# A nanobody against a KilA-N DNA-binding domain protein

The target is a KilA-N DNA-binding domain-containing protein from Rhodobacterales: MSAAKFGRSVGLRDHGGFIALIEAGHVSAIRQKNPKTGRQQYWLSEEEIASFHGRFVTLTTLSNETGHHRNTLKSLLEASRVARFSQDDRDFGANFLREEAIAALQ

The starting nanobody (VHH) is: QVQLVESGGGSVQPGGSLRLSCVVSGYTLNPIGAGWFRQVPGKGLEWVSGILRRVRQTYYADSVKGRFTISQDNAKNTVYLQMNSLKPEDTAMYYCAALVAESETNTLRRYWGKGTQVTVSS

The predicted pose of the binder on its target:
């Protein structure tokens, strides 16, 4: 699956979001040059997708997992002081460490 | 209205096993998640393990992975924590918690048990 398609499916924007996680080394992916367009593309295997879900959760995936509205979950995470995953004062959208988010849901 | 009652704590030697139980009672409530926290005196609460009800997925803190198993019995409204290969550092008060959606206010409320003591000593 392309990284752009996967990132959108979990509610993260391409640039400054999911692609930035890959480029910062937080998500493993295969980098390939598209022979038709010449553009660099990131590709995710089933194992790399599972690894992302094992480490991270987004408001989109958490909403699907709980059946609750993303705004309710956002308020819970804020009240529990669970911050967006960030590096060097940059976050990657509504993306969280899974253990921290799950603990807030217990 | 919602009550959580833990049981199964006690004293055990290192390498031993204990099974904690948490009975959840209350009027027509369906928890979003339920799980276990622990606290050593003078330290903060540490999350140990949990279940998300909708997806029936189990989660563990790194410190207990491979040694502890969380499960549930929906017919008995009970959440279990099977603790194997216990270590002295597992000594703590263990608390059951459940997160419940309050449908009338569209808010989430966490309920806690009173705790059960686990002591692992040689």
């Amino acid at each position: 699956m392309s990284a752009a398609k996967f990132g959108r499916s979990v509610g993260l924007r391409d640039h400054g979001g999911f692609i930035a996680l890959i480029e910062a080394g937080h998500v493993s992916a295969i980098r390939q040059k598209n022979p038709k367009t010449g553009r660099q593309q990131y590709w995710l295997s089933e194992e790399e997708i599972a690894s992302f879900h094992g480490r991270f959760v987004t408001l989109t995936t958490l909403s699907n997992e709980t059946g609750h509205h993303r705004n309710t979950l956002k308020s819970l995470l804020e009240a529990s002081r669970v911050a967006r995953f960030s590096q060097d004062d940059r976050d990657f959208g509504a993306n969280f460490l899974r253990e921290e988010a799950i603990a807030a849901l217990q | 209205q919602v009550q959580l009652v833990e049981s199964g704590g006690g004293s055990v030697q290192p390498g031993g096993s204990l099974r904690l139980s948490c009975v959840v009672s209350g009027y027509t409530l369906n928890p979003i998640g339920a799980g276990w926290f622990r606290q050593v005196p003078g330290k903060g609460l540490e999350w140990v393990s949990g279940i998300l009800r909708r997806v029936r997925q189990t989660y563990y803190a790194d410190s207990v992975k491979g040694r502890f198993t969380i499960s549930q019995d929906n017919a008995k409204n009970t959440v279990y924590l099977q603790m194997n290969s216990l270590k002295p550092e597992d000594t703590a008060m263990y608390y059951c918690a459940a997160l419940v959606a309050e449908s009338e206010t569209n808010t989430l409320r966490r309920y806690w048990g009173k705790g059960t003591q686990v002591t692992v000593s040689s």

The site is largely helical. One stretch of the target runs from Leu62 through Glu65 and Thr66 to a loop carrying His68; another runs from Arg98 through Ile102 and Leu105 to Gln106, the last residue shown. Residues are numbered sequentially along each chain, without an antibody numbering scheme.

All structures and effects described here are model predictions, unverified by experiment. Each step mutates the nanobody and is compared with the reference, the best design up to that point.

## 1. Ile32Val, Leu52Phe and Asn106Asp

Together, Ile32Val, Leu52Phe and Asn106Asp are strongly disfavored by the calculation, which finds no reliable pose. In the reference, Ile32 of CDR1 rests on the target's Thr66 and His68, and Leu52 of CDR2 on its Ile102 and Leu105. Asn106 of CDR3 only grazes the target's Thr72. The effects of shortening, enlarging and adding charge cannot be separated.

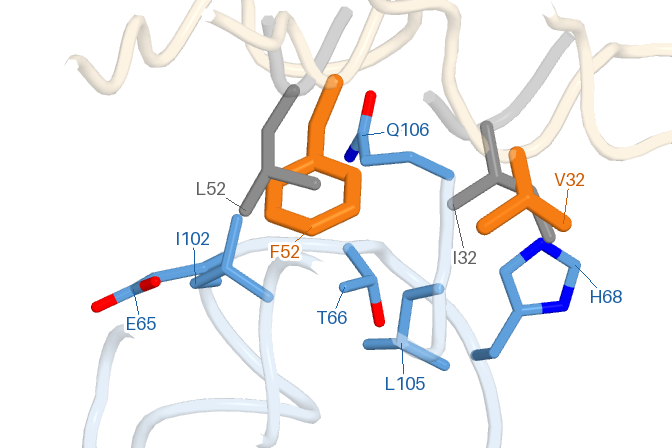
Leu52Phe and Ile32Val near the target's Thr66, His68, Ile102 and Leu105, with old side chains gray, new ones orange and target residues blue. Dashes in these pictures mark polar contacts in a single prediction; the description keeps to bonds found in a majority of the models.

## 2. Ala97Tyr

With Ala97Tyr, the design is expected to be a much weaker binder and has no dependable placement. Ala97 of CDR3 just reaches the target's Gln106, probably leaving too little room for a phenol ring.

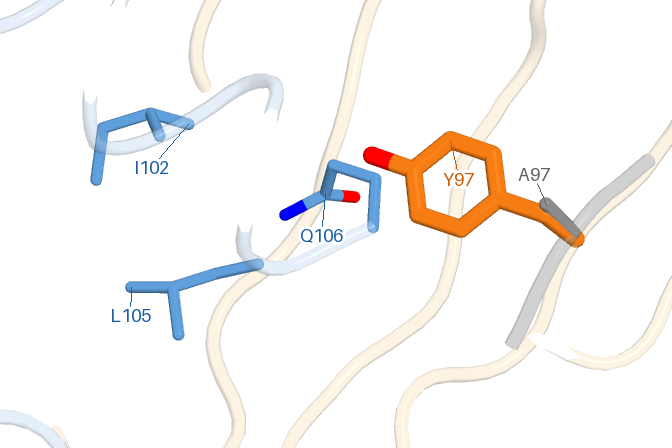
Ala97Tyr, overlaid on the reference pose, with the target's Ile102, Leu105 and Gln106.

## 3. Ile32Asn, Ala34Asn and Gly35Asn

When CDR1 receives Ile32Asn, Ala34Asn and Gly35Asn, the modelled interface deteriorates sharply and its geometry becomes uncertain. Ala34 lay at the edge of the target's Gln106, to which Gly35 made a backbone hydrogen bond. The amides may crowd this spot, or poorly replace the nonpolar packing of Ile32.

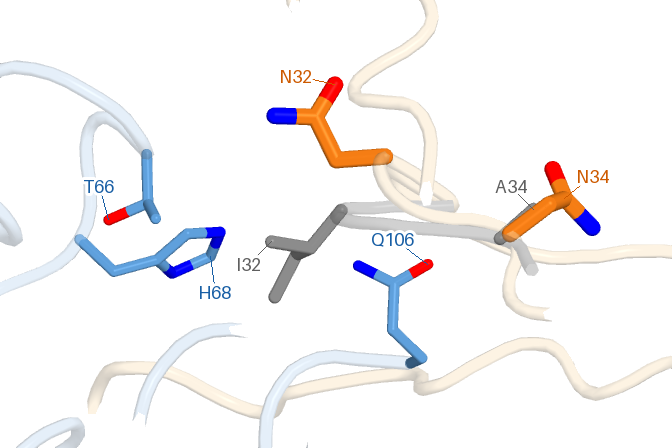
Ile32Asn and Ala34Asn, overlaid on the reference pose, with the target's Thr66, His68 and Gln106.

## 4. Leu99Arg and Arg110Phe

The CDR3 double mutant Leu99Arg, Arg110Phe is predicted to bind far more weakly, without a credible pose. Leu99 contacted the target's Leu105, while Arg110 hydrogen-bonded to the backbone of its Ala104 and Gln106. Either change could be responsible: one puts charge at a hydrophobic contact, and the other removes side-chain hydrogen-bond donors.

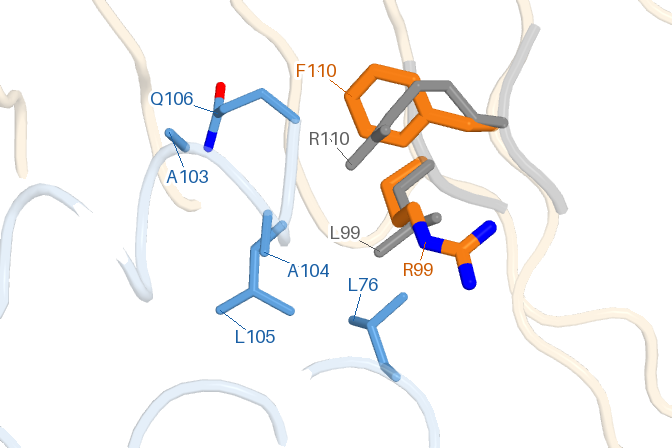
Arg110Phe and Leu99Arg, overlaid on the reference pose, with the target's Ala104, Leu105 and Gln106.

## 5. Ala101Ser

Ala101Ser is favored by the calculation and becomes the reference. Both side chains at this CDR3 position only brush the target's His68. A small hydroxyl is a plausible neighbor for an imidazole, but the contacts do not explain the gain.

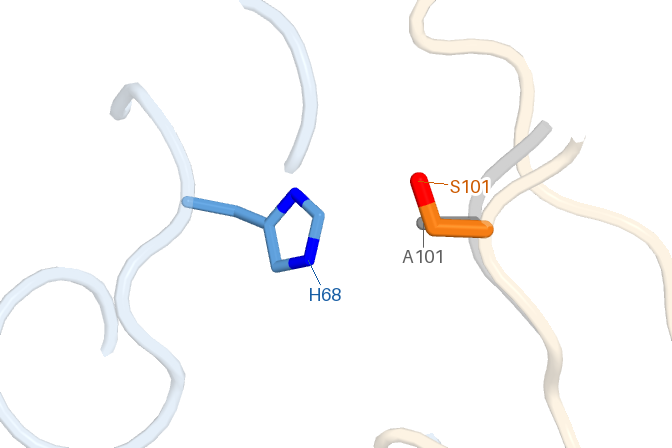
Ala101Ser beside the target's His68.

## 6. Gly33Leu

Gly33Leu is expected to make a much weaker binder, and no trustworthy pose emerges. Gly33 of CDR1 makes glancing contact with the target's Leu105 and Gln106. Leucine suits such partly hydrophobic surroundings chemically, but its bulk apparently is not accommodated in this design.

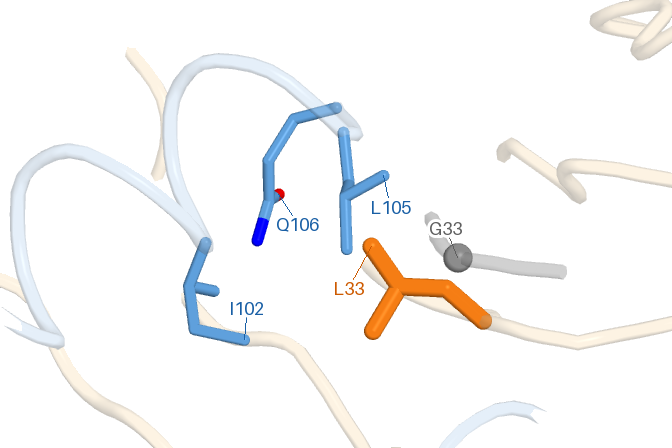
Gly33Leu with the target's Ile102, Leu105 and Gln106.

## 7. Ile32Leu

The Ile32Leu variant is predicted to bind more weakly. Leucine keeps the contact with the target's His68 but loses Thr66. Elsewhere, the binder's Tyr59 gains a hydrogen bond to the target's Glu65, but Gly35 and Arg54 lose theirs to the target's Gln106 and Asn64, and Leu52 leaves its Ile102. Moving a methyl branch seems enough to disturb the wider fit.

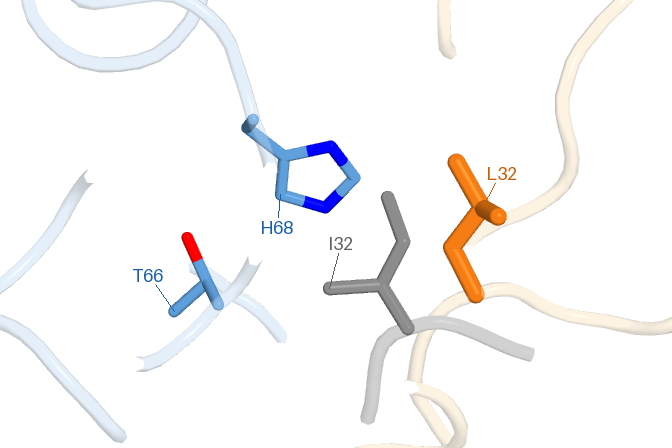
Ile32Leu with the target's Thr66 and His68.

## 8. Gly33Leu and Leu52Phe

With Gly33Leu and Leu52Phe combined, the modelled interface improves greatly, and both are carried forward. Phe52 lies against the target's Leu62, Glu65, Thr66 and Ile102, giving up the contact Leu52 had with its Leu105. Leu33 now covers that residue, along with the target's Ile102 and Gln106.

The hydrogen bonds to the target's Gln106 also change: those from the binder's Gly35 and Ile51 give way to ones from framework Trp47 and Ser49. Framework Phe37 gains contact with the target's Ala103, while Arg54 loses its Thr66.

Each mutation has already appeared in a strongly disfavored variant. A reasonable inference is that the ring, by lying toward the other helix, frees the space Leu33 needs.

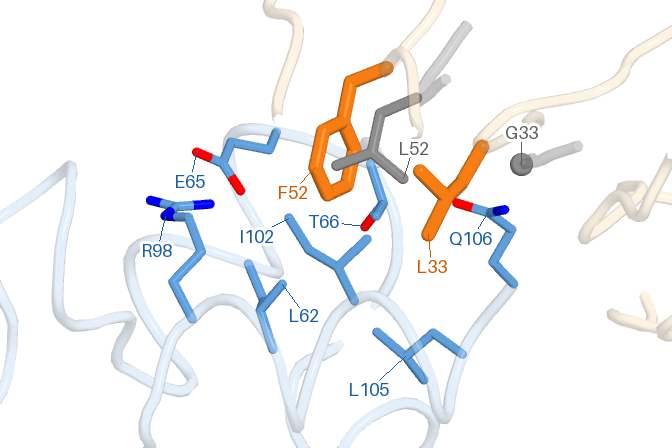
Leu52Phe and Gly33Leu with the target's Leu62, Glu65, Thr66, Ile102, Leu105 and Gln106.

## 9. Phe52Arg, Val55Ser and Arg110Tyr

The calculation heavily disfavors Phe52Arg with Val55Ser and Arg110Tyr, and cannot settle on a pose. Charge replaces the ring at a largely nonpolar patch, Val55 of CDR2 loses carbon surface that met the target's Glu65, and tyrosine cannot copy the multiple donors of Arg110. Their separate costs are unknown.

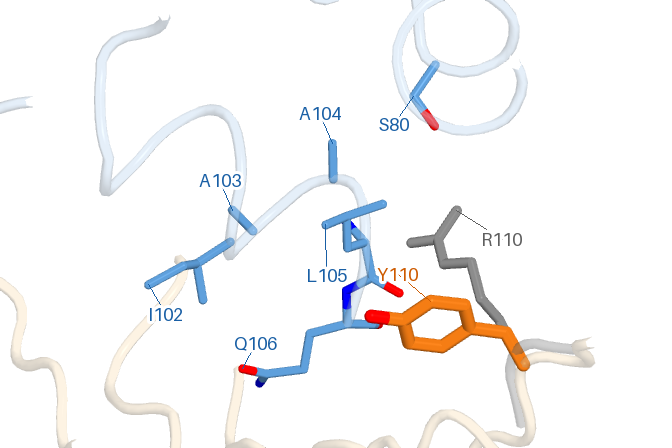
Arg110Tyr, overlaid on the reference pose, with the target's Ala103, Ala104, Leu105 and Gln106.

## 10. Tyr59Gly and Leu99Tyr

Tyr59Gly plus Leu99Tyr is predicted to bind much more weakly, with no well-defined complex. Tyr59 of CDR2 hydrogen-bonded to the target's Glu65 and Arg98 and lay against its Arg98 and Ile102. Glycine offers no side chain for either role, though the larger residue at binder position 99 may also fit poorly against the target's Leu105.

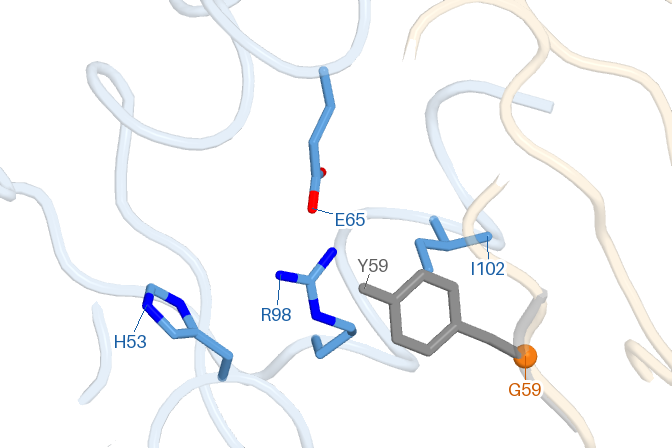
Tyr59Gly, overlaid on the reference pose, with the target's Glu65, Arg98 and Ile102.

## 11. Gly50Lys

On introducing Gly50Lys, the modelled interface deteriorates severely and the placement is no longer reliable. Gly50 of CDR2 lightly touches the target's Gln106, next to the hydrogen-bonding binder residue Ser49. A long, charged side chain probably has no room here.

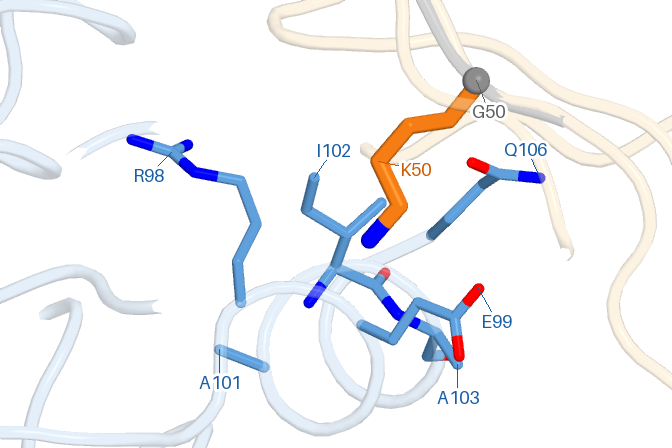
Gly50Lys, overlaid on the reference pose, with the target's Glu99, Ile102, Ala103 and Gln106.

## 12. Ser101Asn

Ser101Asn is strongly disfavored by the calculation and yields no convincing pose. In the current reference, Ser101 hydrogen-bonds to the target's His68. Asparagine can form such bonds too, but since alanine also allowed a complex, its greater size is the likelier problem.

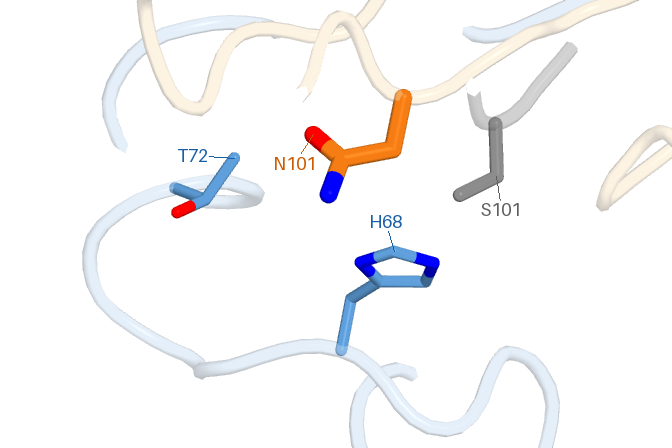
Ser101Asn, overlaid on the reference pose, with the target's His68 and Thr72.

## 13. Arg54His and Arg110Leu

A design carrying Arg54His and Arg110Leu is expected to be a far weaker binder, of uncertain orientation. Arg54 of CDR2 hydrogen-bonded to the backbone of the target's Asn64 and leaned on its Glu65. Histidine is shorter and mostly neutral, while leucine lacks the donors of Arg110, so two polar anchors may be lost at once.

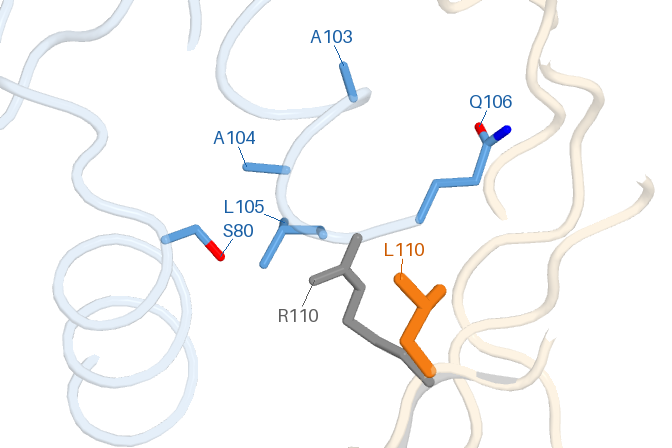
Arg110Leu, overlaid on the reference pose, with the target's Ala103, Ala104, Leu105 and Gln106.

## 14. Asn30Ser, Pro31Ile and Val55Thr

The triple mutant Asn30Ser, Pro31Ile, Val55Thr is predicted to bind more tightly and becomes the reference. CDR1 positions 30 and 31 make no lasting target contact before or after. Thr55 meets the target's Glu65 as valine did, and Leu108 of CDR3 loses contact with its Thr72. These contacts do not account for the gain, which might reflect loop conformation or a more polar neighbor for the glutamate.

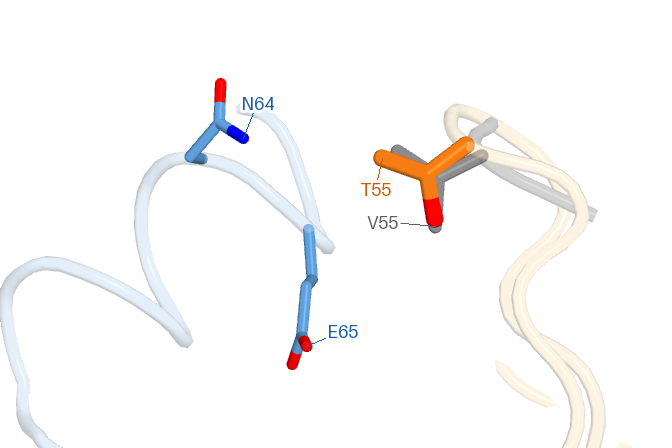
Val55Thr with the target's Asn64 and Glu65.

## 15. Ala34Gly

Ala34Gly leaves predicted binding about the same and is not kept. Either residue only skims the target's Gln106. Arg110 loses a hydrogen bond that the reference makes to the backbone of the target's Ala103, without evident cost.

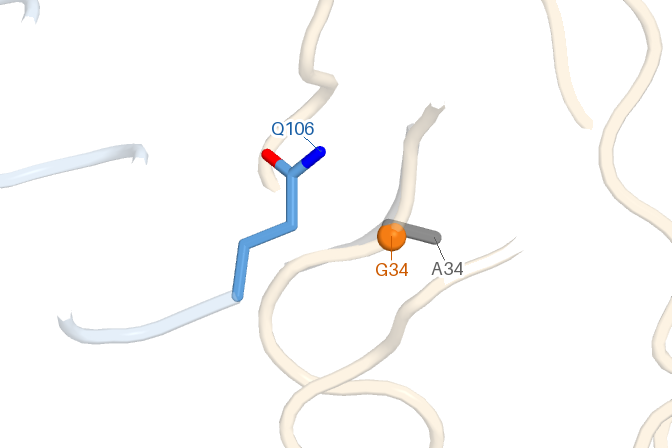
Ala34Gly beside the target's Gln106.

## 16. Phe52Tyr, Arg54Ile and Leu99Ile

Under Phe52Tyr, Arg54Ile and Leu99Ile, the modelled interface deteriorates drastically, leaving no secure pose. The added hydroxyl may be hard to bury near the target's Leu62 and Ile102. Ile54 lacks the donors that reached the target's Asn64, and Ile99 presents a different shape to its Leu105. No single cause can be assigned.

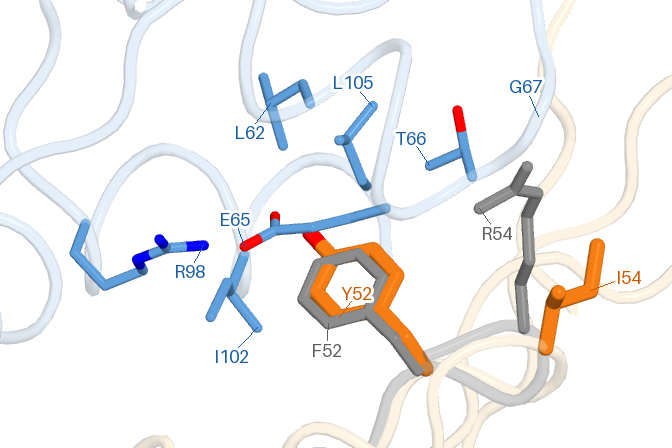
Phe52Tyr and Arg54Ile, overlaid on the reference pose, with the target's Leu62, Glu65, Thr66 and Ile102.

## 17. Arg110Gly

Arg110Gly alone is predicted to bind far more weakly, and the model cannot place it reliably. Arg110 hydrogen-bonded to the backbone of the target's Ala103, Ala104 and Gln106 and rested on its Leu105 and Gln106. Exposed carbonyls at the end of a helix suit a guanidinium group, which may explain why every variant replacing this arginine fares badly.

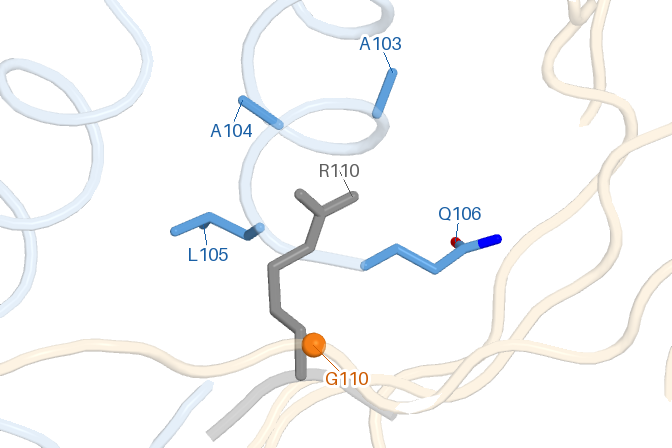
Arg110Gly, overlaid on the reference pose, with the target's Ala103, Ala104, Leu105 and Gln106.

## 18. Ile32Tyr, Leu33Val and Phe52Ile

The combination of Ile32Tyr, Leu33Val and Phe52Ile is strongly disfavored by the calculation, with no dependable pose. It adds bulk beside the target's Thr66 and His68 while shrinking both side chains that share its Ile102. All three remain largely hydrophobic, suggesting that shape matters as well.

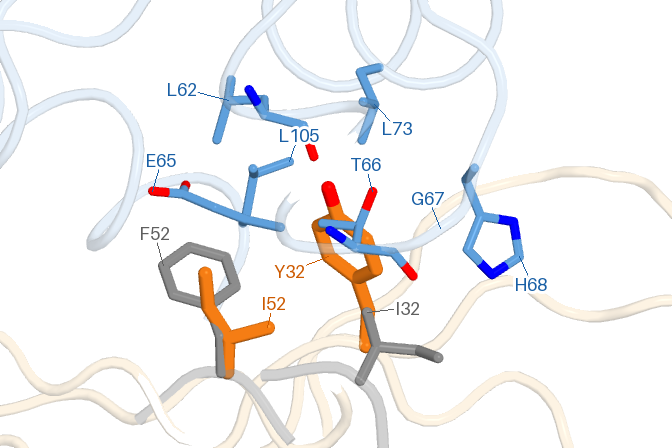
Phe52Ile and Ile32Tyr, overlaid on the reference pose, with the target's Leu62, Glu65, Thr66, His68 and Leu105.

## 19. Arg109Glu

With Arg109Glu, the modelled interface is essentially unchanged, and the reference stands. Neither residue at this CDR3 position contacts the target consistently, which probably explains why charge reversal is tolerated right beside the sensitive Arg110.

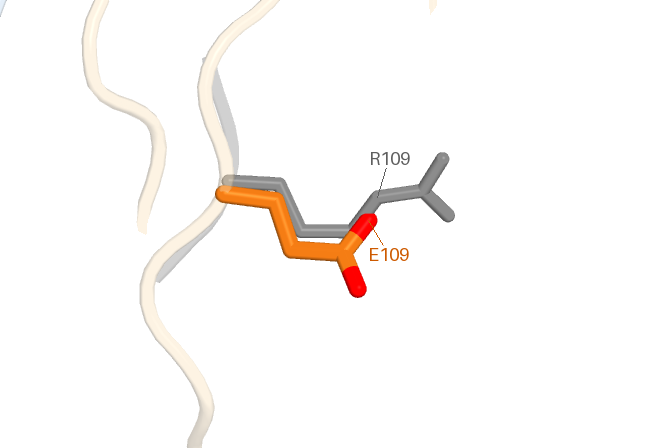
Arg109Glu, with no target residue close enough to be drawn.

## The resulting design and what the target asks of a binder

The best design comes from step 14 and carries Asn30Ser, Pro31Ile, Gly33Leu, Leu52Phe, Val55Thr and Ala101Ser. Its interface is modelled with confidence, and it is expected to be a much stronger binder than the starting nanobody.

Its sequence is: QVQLVESGGGSVQPGGSLRLSCVVSGYTLSIILAGWFRQVPGKGLEWVSGIFRRTRQTYYADSVKGRFTISQDNAKNTVYLQMNSLKPEDTAMYYCAALVSESETNTLRRYWGKGTQVTVSS

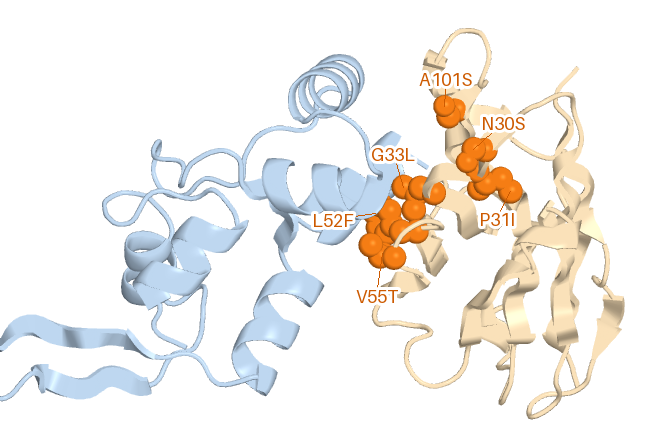
The final complex, with the target pale blue, the binder pale orange and side chains that differ from the start as orange spheres.

The predictions favor a closely fitted hydrophobic center. The binder's Leu33 and Phe52, introduced as a pair, cover the target's Leu62, Thr66, Ile102 and Leu105, supported by Leu99 and framework Phe37 and Trp47. At binder position 32, isoleucine is preferred to leucine against the target's Thr66 and His68.

Around this center, the favored designs keep hydrogen-bonding side chains. Arg110, which engages the end of the target's last helix, has the clearest support. Arg54 reaches the target's Asn64 backbone and Tyr59 bridges its Glu65 and Arg98, although neither was mutated alone. Trp47 and Ser49 hold the target's Gln106.

The predictions argue against removing Arg110, placing leucine at binder position 33 while Leu52 remains, or adding bulk at Gly50, Ala97 and Ser101. Those small binder residues make modest contacts, yet appear to leave the room that the larger ones need to reach the target.